Nanobody edits against a Bacteroidota sorting domain

The target is the secretion system C-terminal sorting domain-containing protein from a Bacteroidota bacterium, possibly just one domain of it.

Target sequence: MNEVFPNPARDILYIQNCELGTSVIYSATGQLIGEFRIDDQLNSINVSSFEQGLYLFNTKAFAIGILLP

Starting nanobody binder, numbered sequentially: QVQLVESGGGLVQAGGSLRLSCAASGRTSSIDAMGWFRQAQGKEREFVATIFWSDGSIYYTNSVKGRFTISRDDATNTVYLQMNSLKPEDTAIYYCAATEMEYDDDEDPPEPNYYWGQGTQVTVSS

Here is the predicted structure of the unmutated complex.
């Protein structure tokens, strides 16, 4: 079961069954893009306005790369 | 606290190959990802290839897929970029980068630390 999907993502990033709290997205070069709340078993982030590239999705428990093609 | 040393850059004719190396030293235990970025004259630094340490996942920018291969040596915290079928458009300073994360009992996500090498010039002549 994927916790963060789809990857690659185009419009919507889903976060499933992650620990409640804050998540943060950084650009590949470390610029803060935004903070996003995890407040349910399934959450979504609209990424349709993000530039193409690699991003870091970060929580207190883990981080993963997210590719926006 | 992390030092990155690149090597392997140079001048090569179009269609040629180069292999870049980047060795990480210092406090390397919390490195989460290592990879390569490049900056051509007059342009912003762009993502080329990154490998994540925890799960081995690998990402490439579209313009290098099929031509470049990133790899790692777990024992030495070293990443390599094999660059084949080089084009003049690949001319740039190539920077090694590393992302460090330290997780603790804090409820907030850790802020990542980014480390950069000094860069190695790659020049592809037509």
């Amino acid at each position: 079961m994927n916790e963060v999907f789809p990857n690659p993502a185009r419009d919507i990033l889903y976060i499933q069954n992650c620990e409640l709290g804050t998540s943060v997205i950084y650009s590949a070069t470390g610029q803060l893009i935004g903070e996003f709340r995890i407040d349910d078993q399934l959450n979504s982030i609209n990424v349709s306005s993000f530039e193409q590239g690699l991003y870091l999705f970060n929580t207190k428990a883990f981080a993963i790369g997210i590719l926006l093609p | 606290q992390v030092q990155l040393v690149e090597s392997g850059g140079g001048l090569v004719q179009a269609g040629g190959s180069l292999r870049l190396s980047c060795a990480a030293s210092g406090r390397t235990s919390s490195i989460d990802a290592m990879g390569w970025f490049r900056q051509a004259q007059g342009k912003e630094r762009e993502f080329v290839a990154t490998i994540f340490w925890s799960d081995g996942s690998i990402y490439y920018t579209n313009s290098v897929k099929g031509r470049f291969t990133i790899s790692r040596d777990d024992a030495t915290n070293t990443v390599y970029l094999q660059m084949n079928s080089l084009k003049p458009e690949d001319t740039a300073i190539y920077y090694c980068a590393a992302t460090e994360m330290e997780y603790d009992d804090d409820e907030d996500p850790p802020e990542p630390n980014y480390y950069w090498g000094q860069g190695t010039q790659v020049t592809v002549s037509s």

The structures are modeled, so read every binding effect as a prediction rather than a measurement.

Trial 1. The binder edits are T50→I, Y103→W, E107→R and P110→N. In the parent (the best design so far), T50 touches target L54 and E107 grazes target K60. Y103 lies along target K60, A61 and F62 and hydrogen-bonds to the A63 backbone, while P110's backbone bonds to target N58. Predicted affinity worsens sharply. No reliable pose emerges, and no single edit can be blamed.

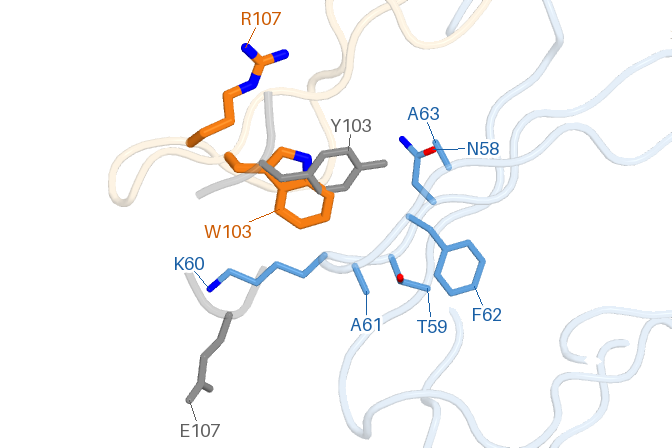
Y103→W and E107→R near target N58 through A63, with old side chains gray, new ones orange and target residues blue. Here and below, any dashes link polar atoms that lie close in one sampled model; some don't hold up in repeat predictions, and the text doesn't count them.

Trial 2. This combines D32→Q, A33→P, M101→A and E107→S. Binder D32 skims target L56 and A63, A33 has no steady contact, M101 rests against target L56, N58 and A63, and E107 grazes target K60. Under these edits, modeled binding is far worse. The placement becomes uncertain; alanine may leave a gap, or proline may strain CDR1.

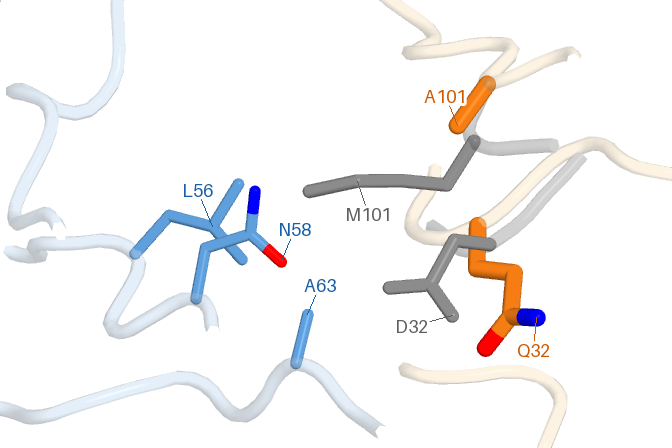
M101→A and D32→Q, overlaid on the parent's pose, near target L56, N58 and A63.

Trial 3. Next come T50→K, F52→N, Y103→F and Y114→D. Binder T50 meets target L54, F52 covers target L56, I64 and G65, Y103 lines target K60 through A63, and Y114 touches target T29 and G30. Introducing them greatly decreases predicted affinity. There is no dependable pose, plausibly because charged and polar groups replace side chains that cover nonpolar surface.

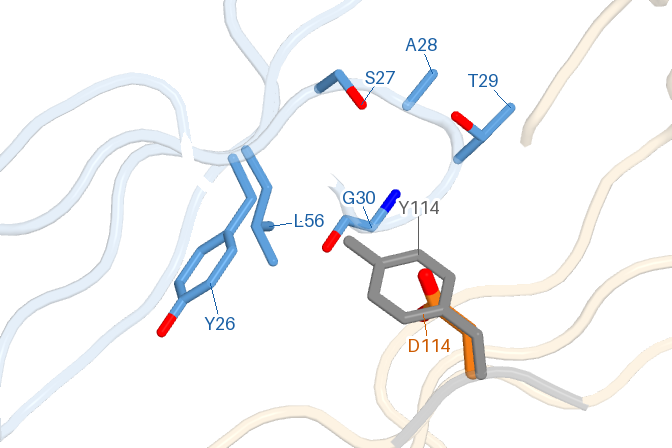
Y114→D, overlaid on the parent's pose, near target Y26, T29 and G30.

Trial 4. The edits are F52→H, P110→I, E111→D and Y114→G. Binder F52 sits on target L56, I64 and G65, P110 bonds to target N58, E111 brushes target Y26, and Y114 meets target T29 and G30. The set is predicted to be strongly affinity-reducing. The binder finds no clear position, perhaps because losing proline and adding glycine loosens CDR3.

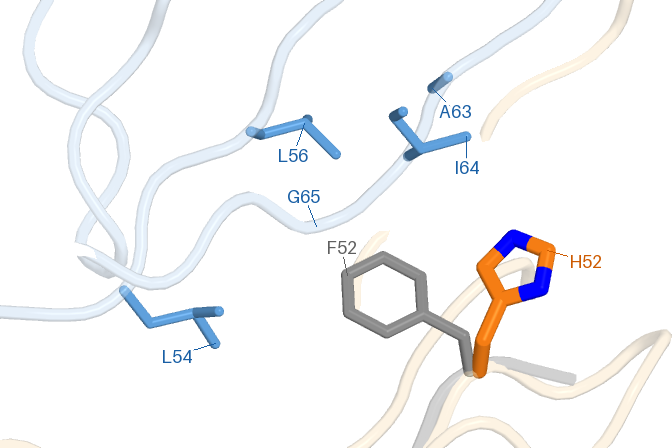
F52→H, overlaid on the parent's pose, near target L56, I64 and G65.

Trial 5. Here we have D32→K, M101→A, E107→Y and P112→I. Binder D32 and E107 make only glancing contacts, M101 touches target L56, N58 and A63, and P112 nestles against target Y26 and L56. The computed result is a large regression from the parent. With no trustworthy pose, I can only suspect lost methionine packing or lost proline rigidity.

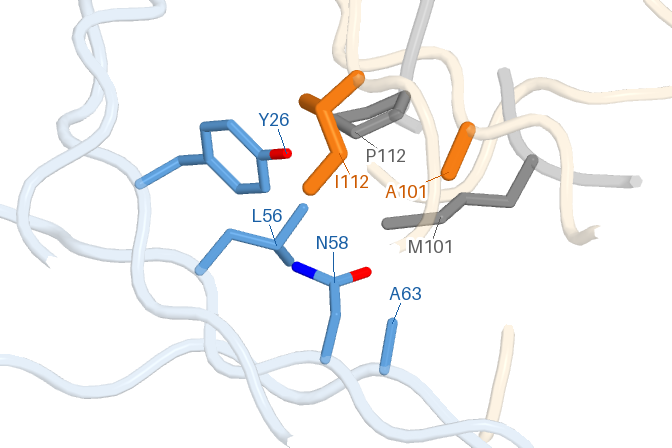
P112→I and M101→A near target Y26, L56, N58 and A63.

Trial 6. This applies Y59→I, Y103→M, P110→Q and Y114→N. Binder Y59 lies over target L54, G65 and L67, hydrogen-bonding to N7 and the G65 backbone. Y103 lines target K60 through A63, P110 bonds to target N58, and Y114 touches target T29 and G30. Expected affinity worsens greatly. The complex is poorly defined, possibly because so much aromatic surface disappears at once.

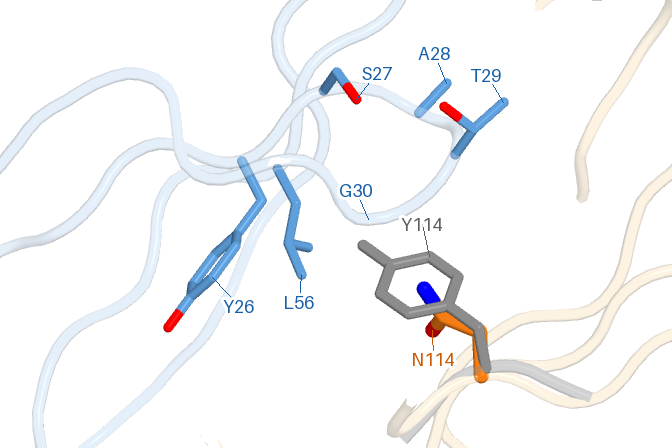
Y114→N, overlaid on the parent's pose, near target Y26, T29 and G30.

Trial 7. Now Y59→I stands alone, replacing the binder ring that covers target L54, G65 and L67 and bonds to N7 and G65. Under this edit, predicted binding is much worse. No convincing pose remains. Glycine has no side chain, so a flat ring can lie close to the strand at target G65, and branched isoleucine probably cannot copy that fit.

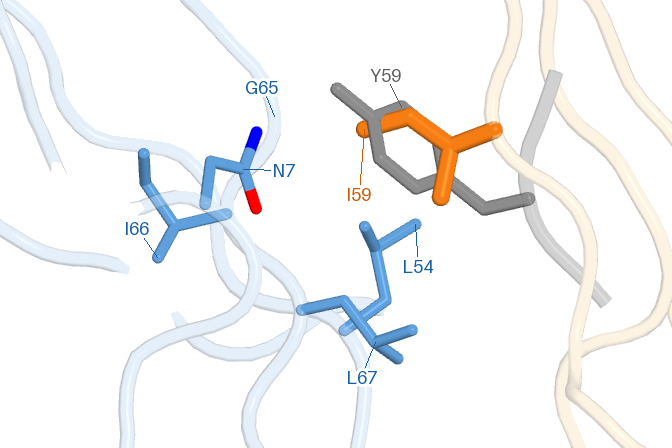
Y59→I near target N7, L54, G65 and L67.

Trial 8. The only edit is Y103→V, at the binder residue that lies along target K60, A61 and F62 and bonds to the A63 backbone. Introducing valine sharply decreases modeled affinity. The pose is again unresolved. Valine is likely too short to line this loop, and its side chain cannot hydrogen-bond.

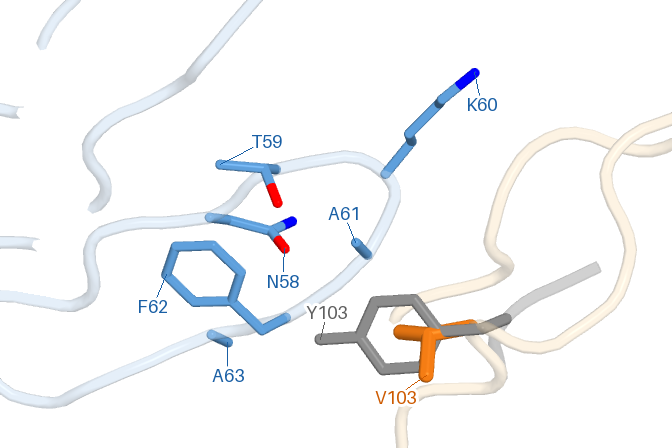
Y103→V, overlaid on the parent's pose, near target N58 through A63.

Trial 9. This groups Y59→F, M101→L, P109→L and Y114→N. Binder Y59 covers target L54, G65 and L67, M101 meets target L56, N58 and A63, P109 fits against target T22, V24, N58 and T59, and Y114 touches target T29 and G30. The prediction is strongly affinity-reducing. No firm pose forms. Leucine may suit the compact proline's site poorly, but the other edits confound that reading.

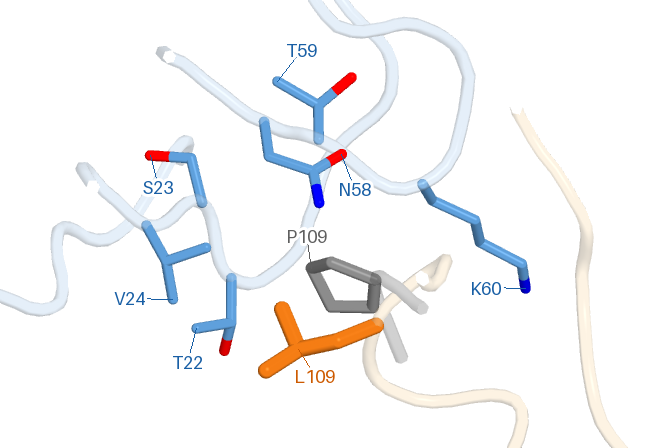
P109→L near target T22, V24, N58 and T59.

Trial 10. The edit is D32→L in CDR1, where the binder's aspartate only skims target L56 and A63. The computed result is an improvement on the parent, and this design takes its place. Leucine now settles against both residues. It probably helps by replacing a charge, which is costly to bury, with hydrocarbon that matches this nonpolar patch.

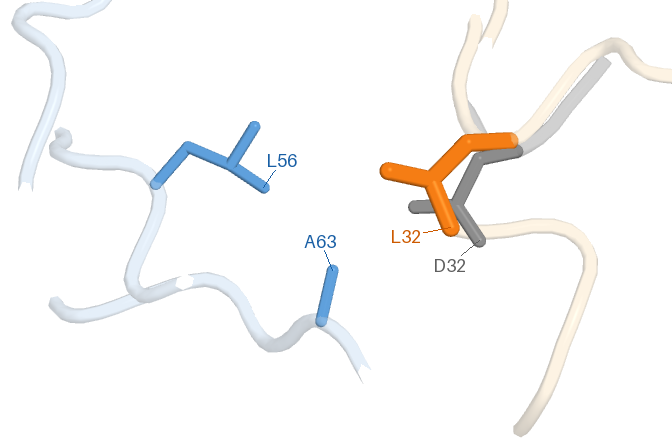
D32→L near target L56 and A63.

Trial 11. On top of L32 come W53→L, Y59→F, D106→S and Y114→F. Binder W53 has no steady contact, Y59 covers target L54, G65 and L67 and bonds to N7 and G65, D106 grazes target K60, and Y114 touches target T29 and G30. Predicted affinity improves, and all four edits enter the parent.

F59 keeps the packing without the hydrogen bonds, suggesting that the ring matters more than the hydroxyl. F114 trades target T29 for Y26, and binder Y103 gains a bond to the target's T59 backbone. Binder L53 still has no steady contact and S106 remains peripheral. The gain cannot be assigned to any one edit.

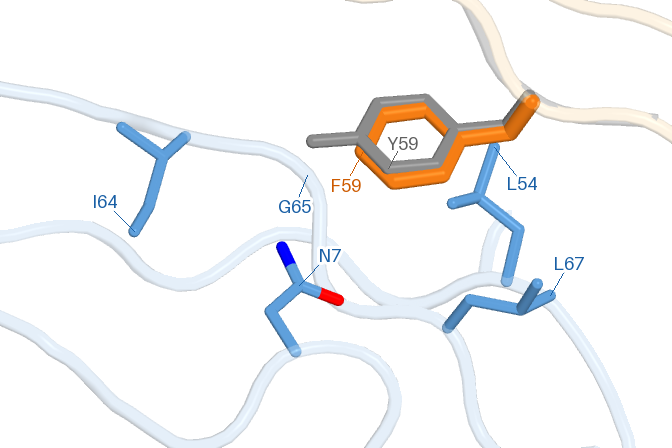
Y59→F near target N7, L54, G65 and L67.

Trial 12. L32→G removes the binder side chain resting on target L56 and A63. Under this edit, modeled binding is far worse. No reliable pose survives. Lost packing seems an incomplete explanation, since the original aspartate held a pose with little contact; glycine may also make CDR1 too flexible.

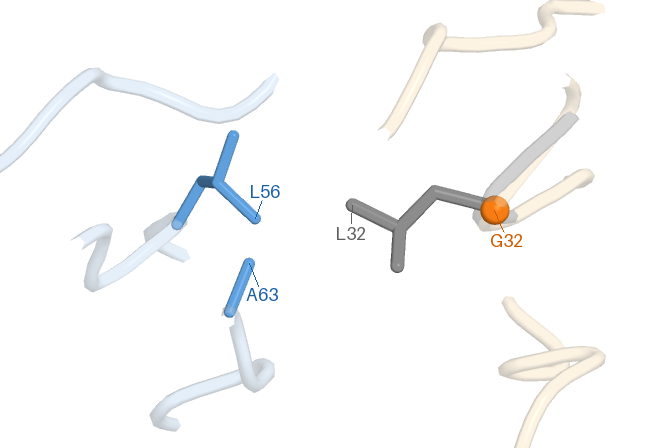
L32→G, overlaid on the parent's pose, near target L56 and A63.

Trial 13. F59→W enlarges the binder ring lying on target L54, G65 and L67. Introducing tryptophan decreases predicted affinity. It keeps those contacts and adds target N7, so the contacts alone do not explain the drop. The larger ring may simply fit less comfortably.

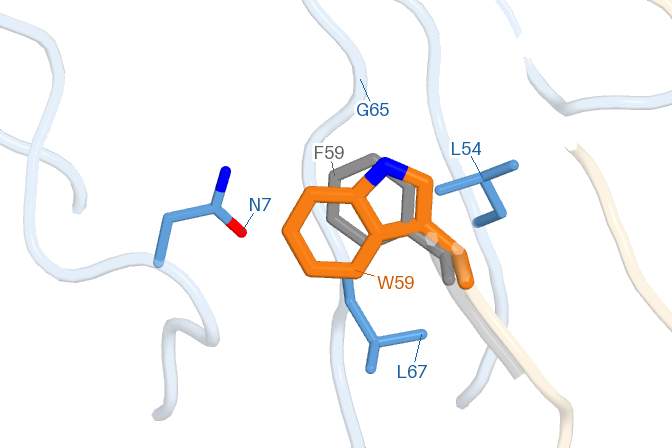
F59→W near target N7, L54, G65 and L67.

Trial 14. T50→V swaps a hydroxyl for a methyl on the binder residue touching target L54. The edit is predicted to be roughly affinity-neutral, so the parent keeps T50. Valine still meets target L54, while binder F47 picks up target L67 and F114 picks up target T29. The similar shapes of threonine and valine probably explain the tolerance.

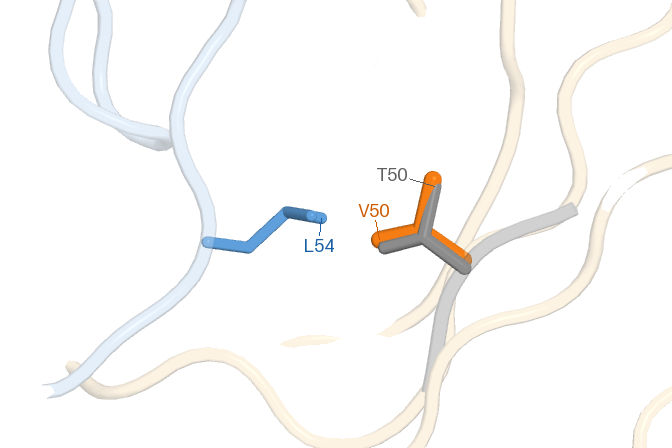
T50→V beside target L54.

Trial 15. The edits are L32→K, M101→A, P109→F and F114→Y. In the current parent, binder L32 touches target L56 and A63, M101 meets target N58, P109 fits against target T22, V24, N58 and T59, and F114 touches target Y26 and G30. The computed result is a steep regression. The pose is uncertain; charge at the nonpolar patch and crowding at 109 are both plausible causes.

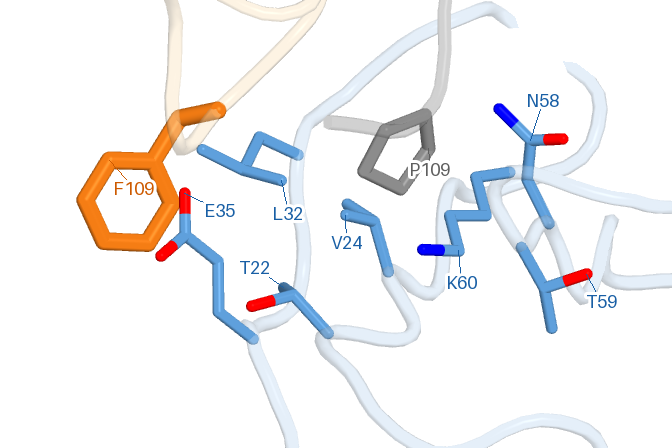
P109→F, overlaid on the parent's pose, near target T22, V24, N58 and T59.

Trial 16. This combines T50→I, F52→D, Y103→V and E107→S. Binder T50 meets target L54, F52 covers target L56, I64 and G65, and E107 grazes target K60. Y103 lines the target's K60 to F62 loop, now bonding to N58 and the backbones of T59, F62 and A63. Expected affinity worsens greatly. No credible pose appears. Y103→V was damaging alone, and aspartate at 52 likely adds an unwelcome charge.

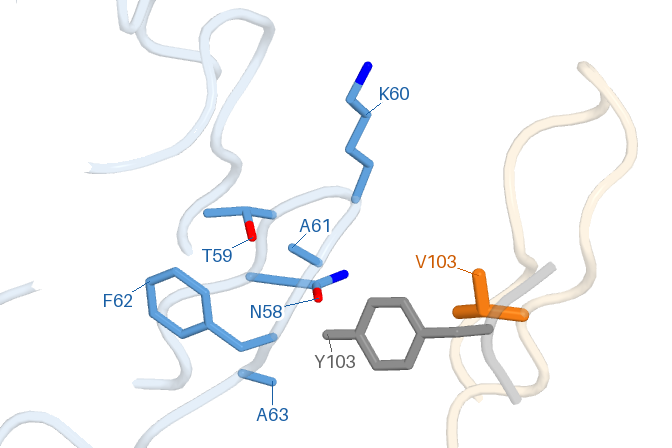
Y103→V, overlaid on the parent's pose, near target N58 through A63.

Trial 17. The edits are F52→W, F59→L, Y103→W and S106→N. Binder F52 covers target L56, I64 and G65, F59 covers target L54, G65 and L67, Y103 binds along target N58 through A63, and S106 grazes target K60. Under these edits, predicted binding is worse.

W52 adds target A63, but L59 touches only target N7. W103 stays on the loop, bonding to the target's T59 and K60 backbone but losing the bonds to N58, F62 and A63, while N106 remains peripheral. Binder L32 loses its packing and F37 loses target T29, though F47 gains target L67 and M101 gains target A63. The lost nonpolar coverage may outweigh these additions.

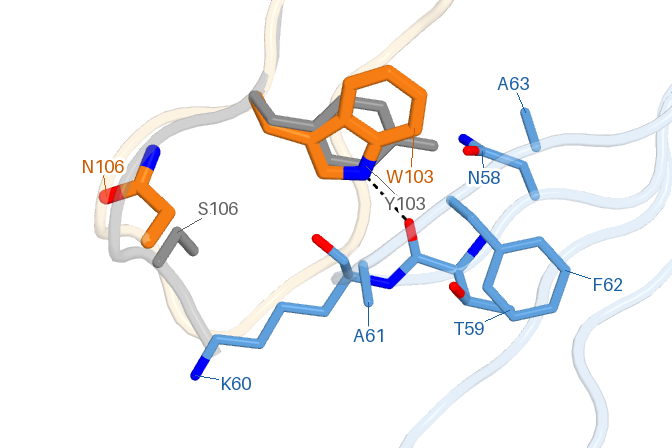
Y103→W and S106→N near target N58 through A63.

The best design comes from trial 11 and carries D32→L, W53→L, Y59→F, D106→S and Y114→F. Its predicted binding is far better than the starting design's, with moderate confidence in the modeled interface.

Final sequence: QVQLVESGGGLVQAGGSLRLSCAASGRTSSILAMGWFRQAQGKEREFVATIFLSDGSIFYTNSVKGRFTISRDDATNTVYLQMNSLKPEDTAIYYCAATEMEYDDSEDPPEPNFYWGQGTQVTVSS

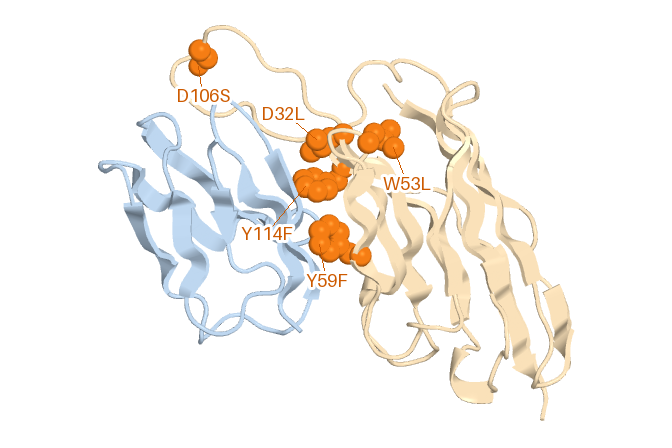
The final complex, with the target pale blue, the binder pale orange and side chains changed from the start as orange spheres.

The predictions favor nonpolar coverage of the target's strands: leucine at binder 32 against L56 and A63, and a six-membered aromatic ring at 59 over L54, G65 and L67. They also favor tyrosine at binder 103, which both lines and hydrogen-bonds to the target's N58 to A63 stretch. Single edits support these choices, and show that binder 50 accepts threonine or valine beside target L54.

The case for retaining binder F52, M101, P109, P110, P112 and a ring at 114 is weaker, resting on contacts and grouped edits. Framework F37, F47 and W116 also touch the target but are untested. The predictions argue against glycine at 32, isoleucine or tryptophan at 59 and valine at 103, and more tentatively against charges on the nonpolar patch or replacing the CDR3 prolines.